# Fitting a nanobody to the helix and strand of an ACT domain protein

A short helix, a neighboring β-strand and the acidic residues just beyond them make up the surface this nanobody covers. They belong to an amino acid-binding ACT domain-containing protein from Pseudomonadota. Every structure and outcome here comes from a prediction model, not a measurement, so real binding may differ.

Target sequence: MYDLQFHLMNRPGTLAELGEAMGRAGVPFEGGGVFSNGDQAIAHFLFLDGEAAARAAAEAGIPVIAIRNPLIRRLKQGTPGQLGAISRALAEAGVNVLVQYSDHRNRLVLICDQEDVARRVTEEWSVGDDLPIEAQ

Starting nanobody: EVQLVESGGGLVQPGGSLTLSCAASGSISSAFLMAWYRQAPGKKRELVAGIFNSGRTAYADSVKGRFTISRDNAKNSVYLQMNSLRAEDTAVYYCAVIEVSNSLPGHWGQGTLVTVSS

Folding the sequences together gives this model.
């Protein structure tokens, strides 16, 4: 699993251009989000095939800013406060969360500044067949 | 940290050719994407050409058939061959090396100016 970071102009149509580029290439989105910040929108989207996604963006002239192997976890169903609990565990370990969203399989997707520490302190929320950065 | 230095920019007539070079201070053999971007005055930076670790390439529609990206891992270098240049190719060209990284953005050069003018 790869997280790709895109910078979009904060105006109508720019997300549609990205989505159309992925659609033309047959590249499915597995999760992500777009957040405006002034004249820009910062987009993070999850892909199984990071190269195919980056190639589709390149052919559409859309810059890929960064690519990461995110940490994937699963919050316990039926137990409120789990996002607070996992975020507290990260904070107590001195880990900063840079990006957080959910994927299409109800998993928590995290990008942190200290990935090895983040992985260790969140093991309680492991998905069993955790997809480590190198195991894609 | 890898540092990137672009060279080969300059003034060229329409229909002319240029080769841009990008020298990296360290190994680029495991980079996910090595790419050339460009930014014309008053415009956003756009991707021109990319070469992936797989060896596959991608080009913006505006340069397909005219530009060719290549790499030389032994020299830690990336090249852009630009043929059949047009006035709209006038821009500052930036080299980028993007690695799969959990904390750092990609590495970018300072740019080299290409001016296509009669």
């Amino acid at each position: 699993m790869y997280d790709l970071q895109f910078h979009l102009m904060n105006r109508p149509g720019t997300l549609a251009e990205l989505g159309e580029a992925m659609g033309r290439a047959g590249v499915p989105f597995e999760g992500g989000g777009v957040f405006s910040n002034g004249d820009q929108a910062i987009a993070h989207f999850l892909f199984l095939d990071g190269e195919a996604a980056a190639r589709a963006a390149a052919e559409a002239g859309i810059p890929v800013i960064a690519i990461r192997n995110p940490l994937i976890r699963r919050l316990k169903q039926g137990t409120p406060g789990q996002l607070g609990a996992i975020s507290r565990a990260l904070a107590e370990a001195g880990v900063n969360v840079l990006v957080q969203y959910s994927d299409h399989r109800n998993r928590l997707v995290l990008i942190c500044d200290q990935e090895d520490v983040a992985r260790r302190v969140t093991e309680e929320w492991s998905v069993g067949d955790d997809l480590p950065i190198e195991a894609q | 940290e890898v540092q990137l230095v672009e060279s080969g920019g300059g003034l060229v007539q329409p229909g002319g050719s240029l080769t841009l070079s990008c020298a990296a201070s360290g190994s680029i053999s495991s980079a996910f994407l090595m790419a050339w971007y460009r930014q014309a005055p008053g415009k956003k930076r756009e991707l021109v050409a990319g070469i992936f670790n797989s060896g596959r390439t991608a080009y913006a529609d505006s340069v397909k058939g005219r530009f060719t990206i290549s790499r030389d891992n032994a020299k830690n270098s990336v090249y852009l061959q630009m043929n059949s240049l047009r006035a709209e190719d006038t821009a500052v060209y930036y080299c980028a090396v993007i690695e799969v990284s959990n904390s750092l953005p990609g590495h970018w050069g300072q740019g080299t100016l290409v001016t296509v003018s009669s």

Numbering runs sequentially along each chain, without an antibody scheme. Target residues are always marked as such, and all others belong to the nanobody.

At the start, F32 in CDR1 and F52 in CDR2 rest on the target helix around E51 and A54. Framework residue Y37 hydrogen bonds to the backbone of target V64, while CDR3 meets the strand at target I67 and reaches on to target E115. Each round makes one or more changes to the reference, meaning the best design so far.

## CDR3 and the target strand

Round 1 tries E99M in CDR3, where the glutamate only grazes target I67. Computed binding stays about level, and the starting design remains the reference. Methionine makes the same marginal contact, so trading a charge for a flexible hydrophobic chain seems to offer the target little.

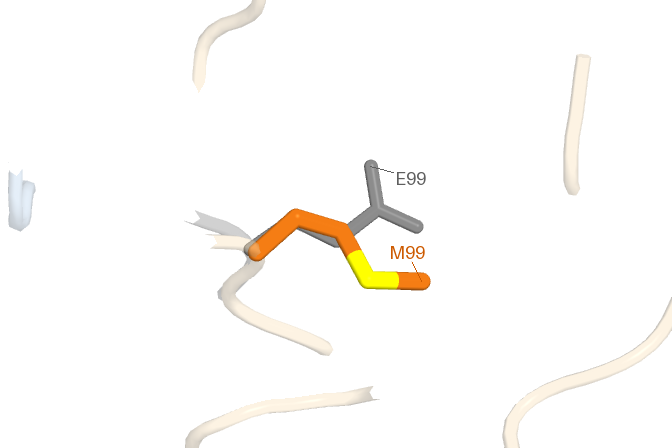
E99M, with the old side chain gray and the new one orange; target residues, blue in these close-ups, are too distant to be drawn here. In every panel, a dashed line is a polar contact in that particular model; a bond that most other predictions lack is treated as absent in the text.

Round 2 combines F52N+I98N+N102V. F52 lies against target E51, A54 and R55, I98 skims target V64 through I67, and N102 hydrogen bonds to target E115. The variant comes out far behind in the prediction and is dropped. The model cannot place it reliably. Two hydrophobic side chains turn polar while a hydrogen-bonding one turns hydrophobic, and any of these could be responsible.

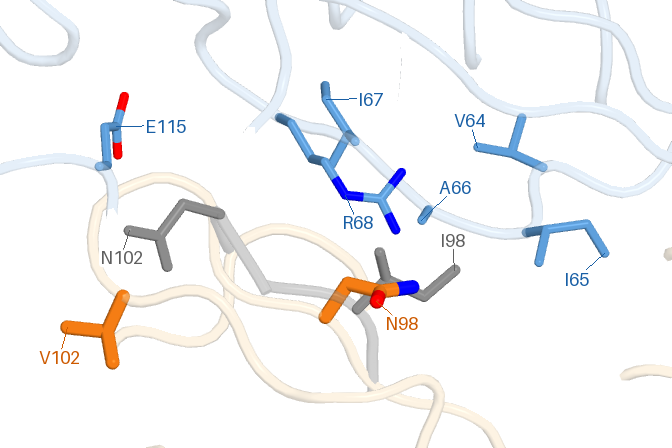
N102V and I98N, laid onto the earlier design's pose, with target V64 through R68 and E115.

Round 3 rewrites the far end of CDR3 with S103T+L104E+P105L. S103 has only a glancing contact with target D113, and the other two have no steady partner. This design is expected to be a stronger binder and becomes the reference.

T103 now rests against target D113, while E104 and L105 brush the strand near target A66 and R68. The unchanged N102 gains hydrogen bonds with target R68 and the backbone of target C112, plus contact with target I111, although V100 leaves target R68. Removing a proline may let the loop settle closer, but the three changes share the credit.

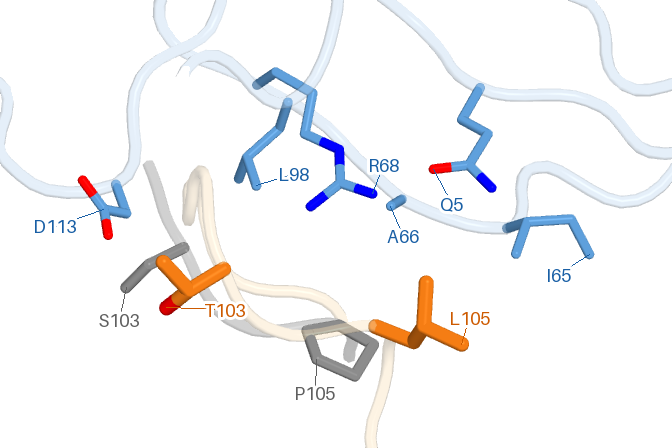
P105L and S103T with target Q5, I65, A66, R68, L98 and D113.

## CDR2 beside target R55

Round 4 moves a positive charge along CDR2 with R56A+A58R. R56 sits near the like-charged target R55, and the nanobody's A58 lies against that same residue. Computed binding goes down sharply, so the pair is discarded. No dependable binding geometry emerges. Any relief from removing R56 may be outweighed by putting a long, positive side chain where a methyl group met the target arginine.

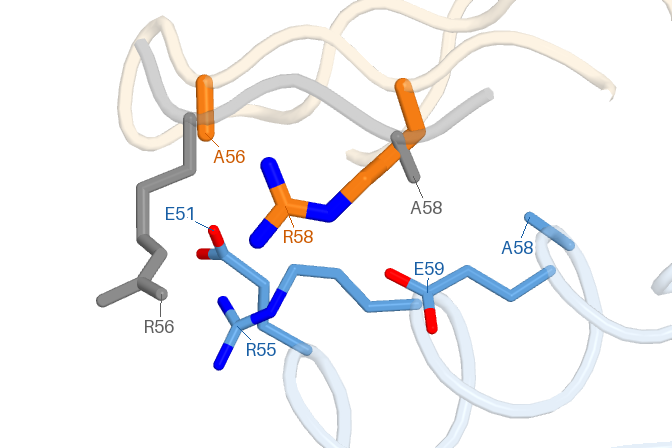
A58R and R56A with target E51, R55, A58 and E59.

## The middle of CDR3

Round 5 makes S101V. The serine pairs its backbone with that of target I67, and its backbone also hydrogen bonds to target R68. The change is predicted to be very harmful and is not kept. The complex becomes too uncertain to read contacts from. Valine usually suits strands, but its branched side chain may not fit where the two backbones approach so closely.

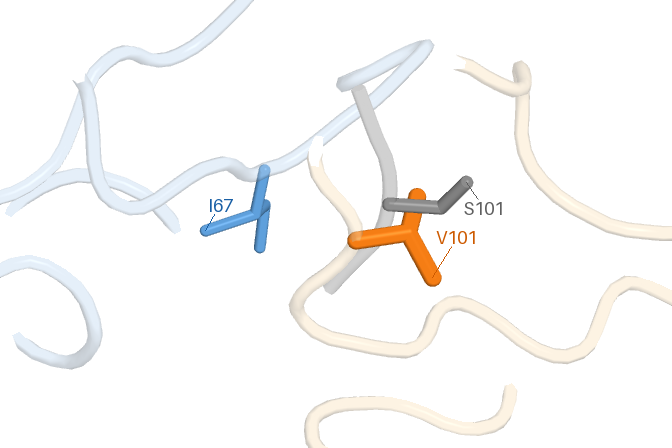
S101V beside target I67.

Round 6 tries S101F, replacing the same partner of target I67 and R68 with an aromatic residue. It is expected to reduce affinity greatly, and serine stays. Again the model finds no convincing placement. Both replacements add bulk and remove a hydroxyl, which suggests that side-chain size or polarity matters even though the hydrogen bonds run through the backbone.

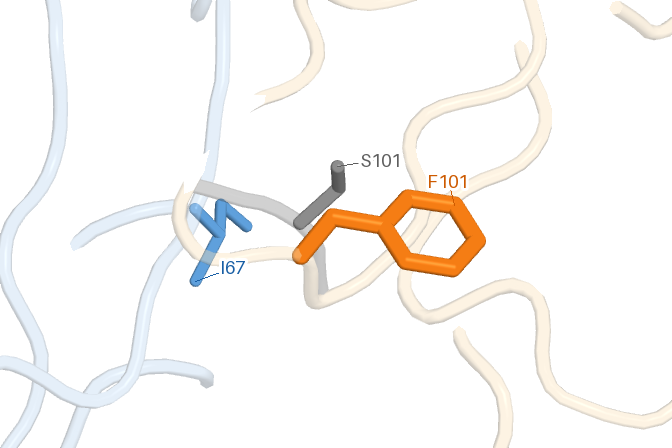
S101F beside target I67.

## Where the three loops meet helix and strand

In round 7, F52I replaces the ring that covers target E51, A54 and R55. The variant is expected to be a much weaker binder and is set aside. Its position on the target is unresolved. Hydrophobicity alone is apparently insufficient here, and isoleucine's branch next to the backbone may be an awkward shape.

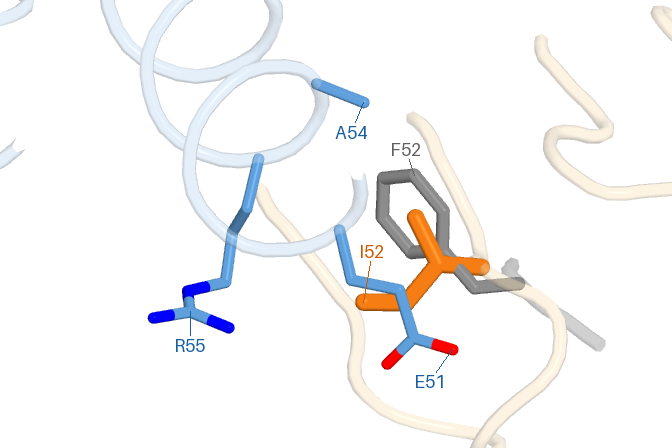
F52I with target E51, A54 and R55.

Round 8 pairs F32I+I98L. In the reference, F32 touches target Y2, G50, E51 and I67, while I98 nestles against target V64, A66 and I67. Computed binding falls steeply, and neither change is kept. There is no trustworthy arrangement to inspect. Losing a ring that spans helix and strand is a plausible cause, though reshaping position 98 could matter too.

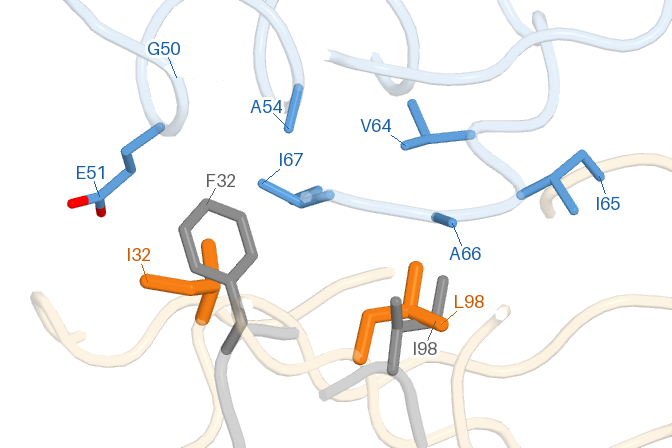
F32I and I98L with target G50, E51, A54 and V64 through I67.

Round 9 makes I98M alone, at the residue resting on target V64, A66 and I67. It comes out behind in the prediction, so isoleucine remains. Methionine only brushes target V64, I65 and I67. A compact, branched side chain probably fills this spot better than a long, flexible one.

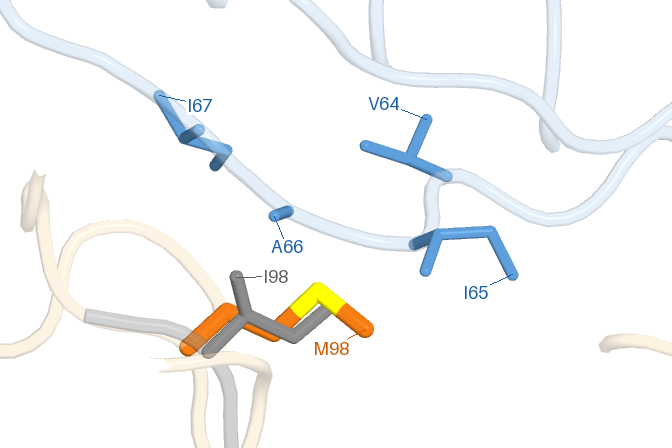
I98M with target V64, I65, A66 and I67.

Round 10 returns to the glutamate that grazes target I67, this time with E99Y. Computed binding goes up by a large margin, and Y99 enters the reference. Tyrosine also only grazes target I67, so the contacts do not explain the gain. Since methionine made no real difference in round 1, losing the charge is probably not the whole story. The ring may help support the shape of CDR3.

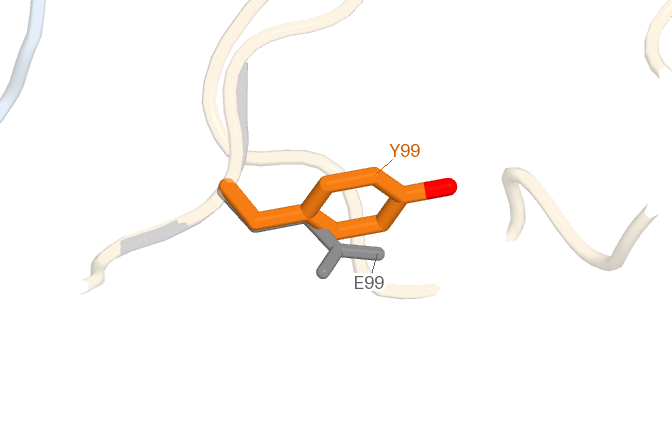
E99Y, with no target residue near enough to be drawn.

## CDR1 and CDR2 on the helix

Round 11 tests F52L+A58G. F52 covers target E51, A54 and R55, and the nanobody's A58 also touches target R55. The pair is predicted to be harmless but no real help, leaving the reference as it is.

L52 keeps target E51 and R55 but misses target A54, and G58 makes only faint contact with the helix. Elsewhere, L33 reaches target V64, L47 reaches target P63, and the S54 backbone hydrogen bonds to target E51. These gains and losses may roughly cancel.

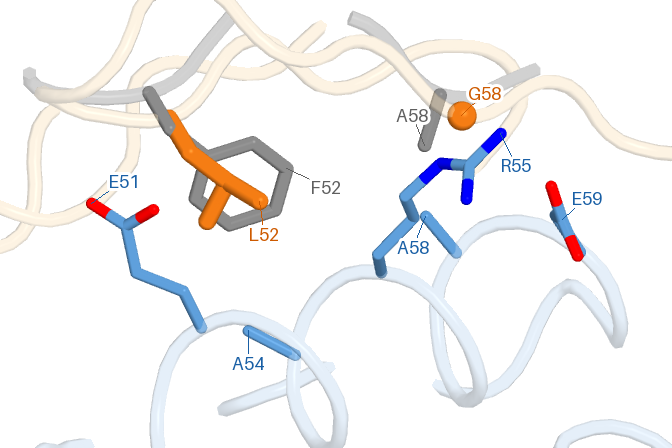
F52L and A58G with target E51, A54, R55, A58 and E59.

Round 12 alters all three loops with F32N+T57Q+E104W. F32 sits on target G50, E51, A54 and I67, T57 just reaches target R55, and the E104 backbone hydrogen bonds to target R68. The combination is expected to reduce affinity severely and is dropped. The model cannot settle on how it binds. As in round 8, loss of the F32 ring is a suspect, but neither round isolates it.

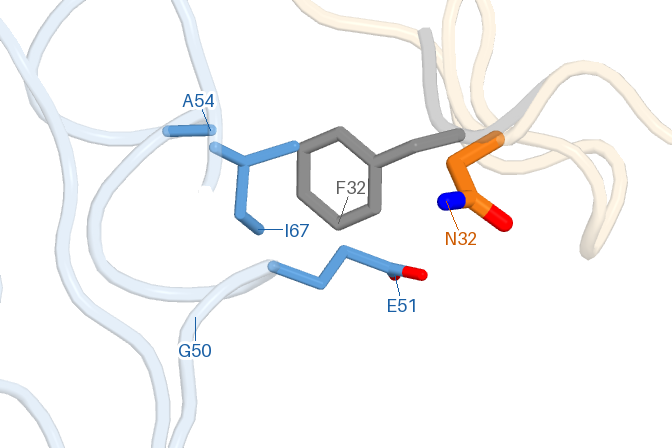
F32N, laid onto the earlier design's pose, with target G50, E51, A54 and I67.

Round 13 tries M34T+F52L. M34 in CDR1 has no steady target contact, while F52 lies on target E51, A54 and R55. This variant comes out ahead in the prediction and is the new reference.

L52 holds all three helix contacts, and T34 stays off the target. The extra contacts of L33, L47 and S54 from round 11 reappear, suggesting that they follow from leucine. The improvement itself could come from leucine with the nanobody's A58 intact, from an indirect effect of T34, or from both.

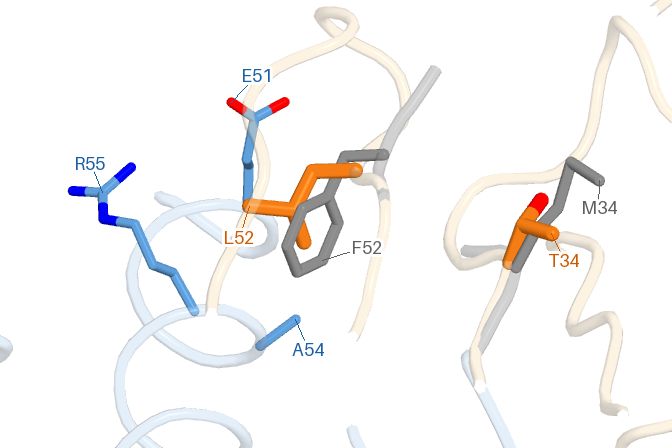
F52L and M34T with target E51, A54 and R55.

Round 14 makes L52W, at the leucine now facing target E51, A54 and R55. The result is expected to be a far weaker binder, and leucine stays. Tryptophan touches the same residues, but L33 leaves target V64, and the hydrogen bonds from Y37 and L47 to the backbones of target V64 and G61 disappear. The larger ring probably props the neighboring framework away from the target.

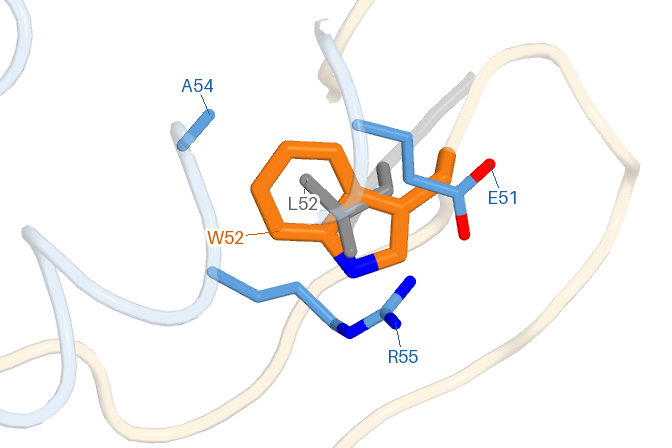
L52W with target E51, A54 and R55.

## CDR3 around target R68 and D113

Round 15 combines R56P+N102V+G106D. R56 leans on target R55. N102 hydrogen bonds with target R68, N69, C112 and E115, and G106 pairs backbones with target I65. Computed binding goes down a long way, and the reference stands.

P56 and D106 have no steady target contacts. V102 keeps its backbone bond to target R68 and touches target E115, but its side chain cannot hydrogen bond. A salt bridge between K44 and target E17 also goes. Each changed site loses something, so the damage may well be shared.

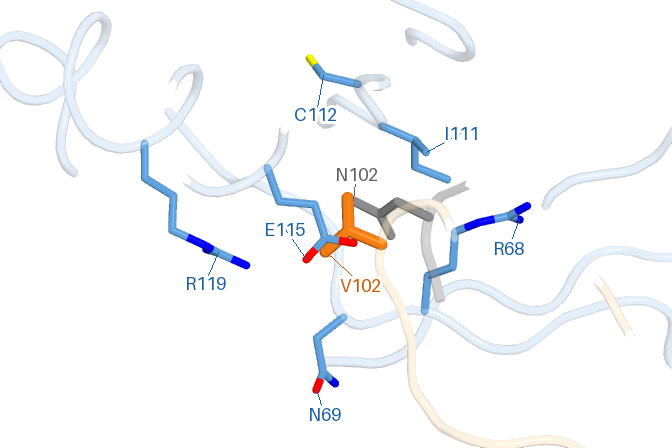
N102V with target R68, N69, I111, C112, E115 and R119.

Round 16 makes S101W+N102D+T103W. S101 bonds to target I67 and R68, N102 holds its network around target E115, and T103 rests on target D113. The set is predicted to be highly harmful and is discarded.

W101 loses its hold on the strand, D102 merely skims target R68, and E104 loses its bond to that arginine. W103 contacts target R68, L98 and D113, apparently without compensating. Bulk at 101 and a negative charge near target D113 and E115 are both plausible causes.

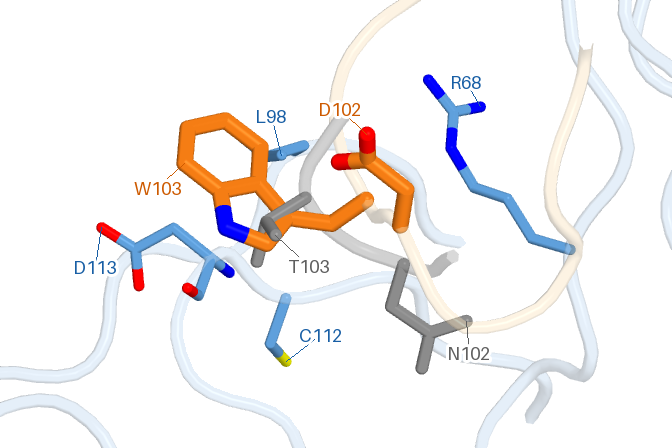
N102D and T103W, with the old binder laid onto the new pose, beside target R68, L98, C112 and D113.

Round 17 tests T103S+E104K+L105G. T103 touches target D113, the E104 backbone bonds to target R68, and L105 lightly meets target Q5, I65, A66 and R68. The variant comes out behind in the prediction and is not kept. S103 still touches target D113, but positions 101, 102 and 104 all lose their backbone bonds to target R68. Lysine might repel that arginine, or the smaller residues might loosen the loop.

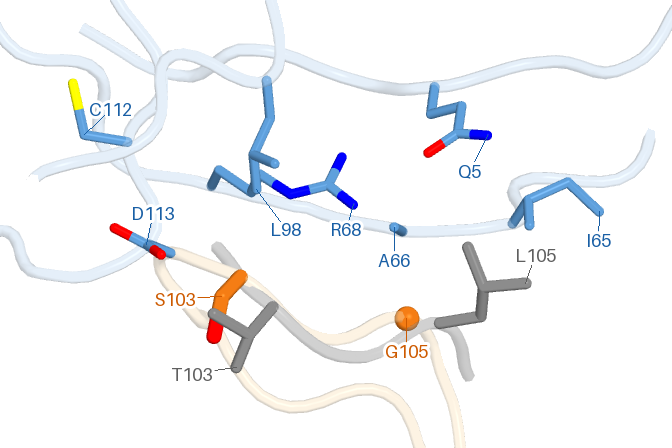
T103S and L105G with target Q5, I65, A66, R68, L98, C112 and D113.

Round 18 makes T103S+L105G, changing the same neighbors of target D113 and the strand while retaining E104. This too is expected to reduce affinity, and the reference is unchanged. S103 now only grazes target D113, G105 skims target I65 and A66, and S101 and N102 again lose their bonds to target R68. Lysine is therefore not needed for the decline. T103, L105 or both probably help hold the loop in shape.

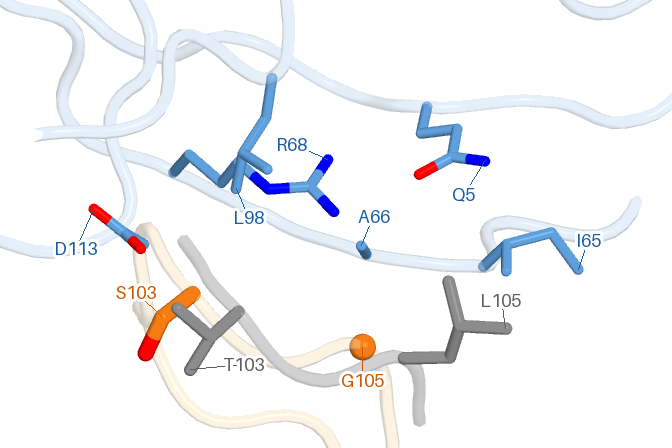
L105G and T103S with target Q5, I65, A66, R68, L98 and D113.

## The whole interface

The best design is the reference from round 13, carrying M34T+F52L+E99Y+S103T+L104E+P105L. It is expected to be a much stronger binder than the starting nanobody, and its interface is modelled with confidence.

Final nanobody: EVQLVESGGGLVQPGGSLTLSCAASGSISSAFLTAWYRQAPGKKRELVAGILNSGRTAYADSVKGRFTISRDNAKNSVYLQMNSLRAEDTAVYYCAVIYVSNTELGHWGQGTLVTVSS

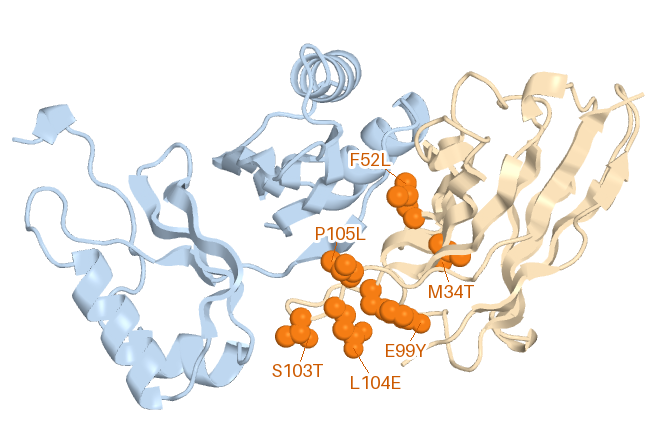
The final complex, with the target pale blue, the nanobody pale orange and the side chains that differ from the start as orange spheres.

The predictions favor a CDR3 that hydrogen bonds along the target strand, with S101 opposite target I67, G106 opposite target I65, and several backbone groups engaging target R68. They prefer a small serine at 101 and a compact isoleucine at 98. The best design also keeps a neutral, hydrogen-bonding N102 by target E115 and the T103 and L105 pair. Tyrosine is favored at 99 despite hardly meeting the target.

On the helix, the favored arrangement has an aromatic F32, a small A58 and leucine at 52, accompanied by T34. Phenylalanine also fits at 52. Framework residues Y37, L47 and K44 complete the modelled interface with hydrogen bonds to the target backbone and a salt bridge.

The predictions argue against valine or aromatic residues at 101, isoleucine or tryptophan at 52, and methionine at 98. On the less direct evidence of combined changes, they also discourage removing the F32 ring, replacing N102, placing arginine at 58, or trimming 103 and 105 to serine and glycine.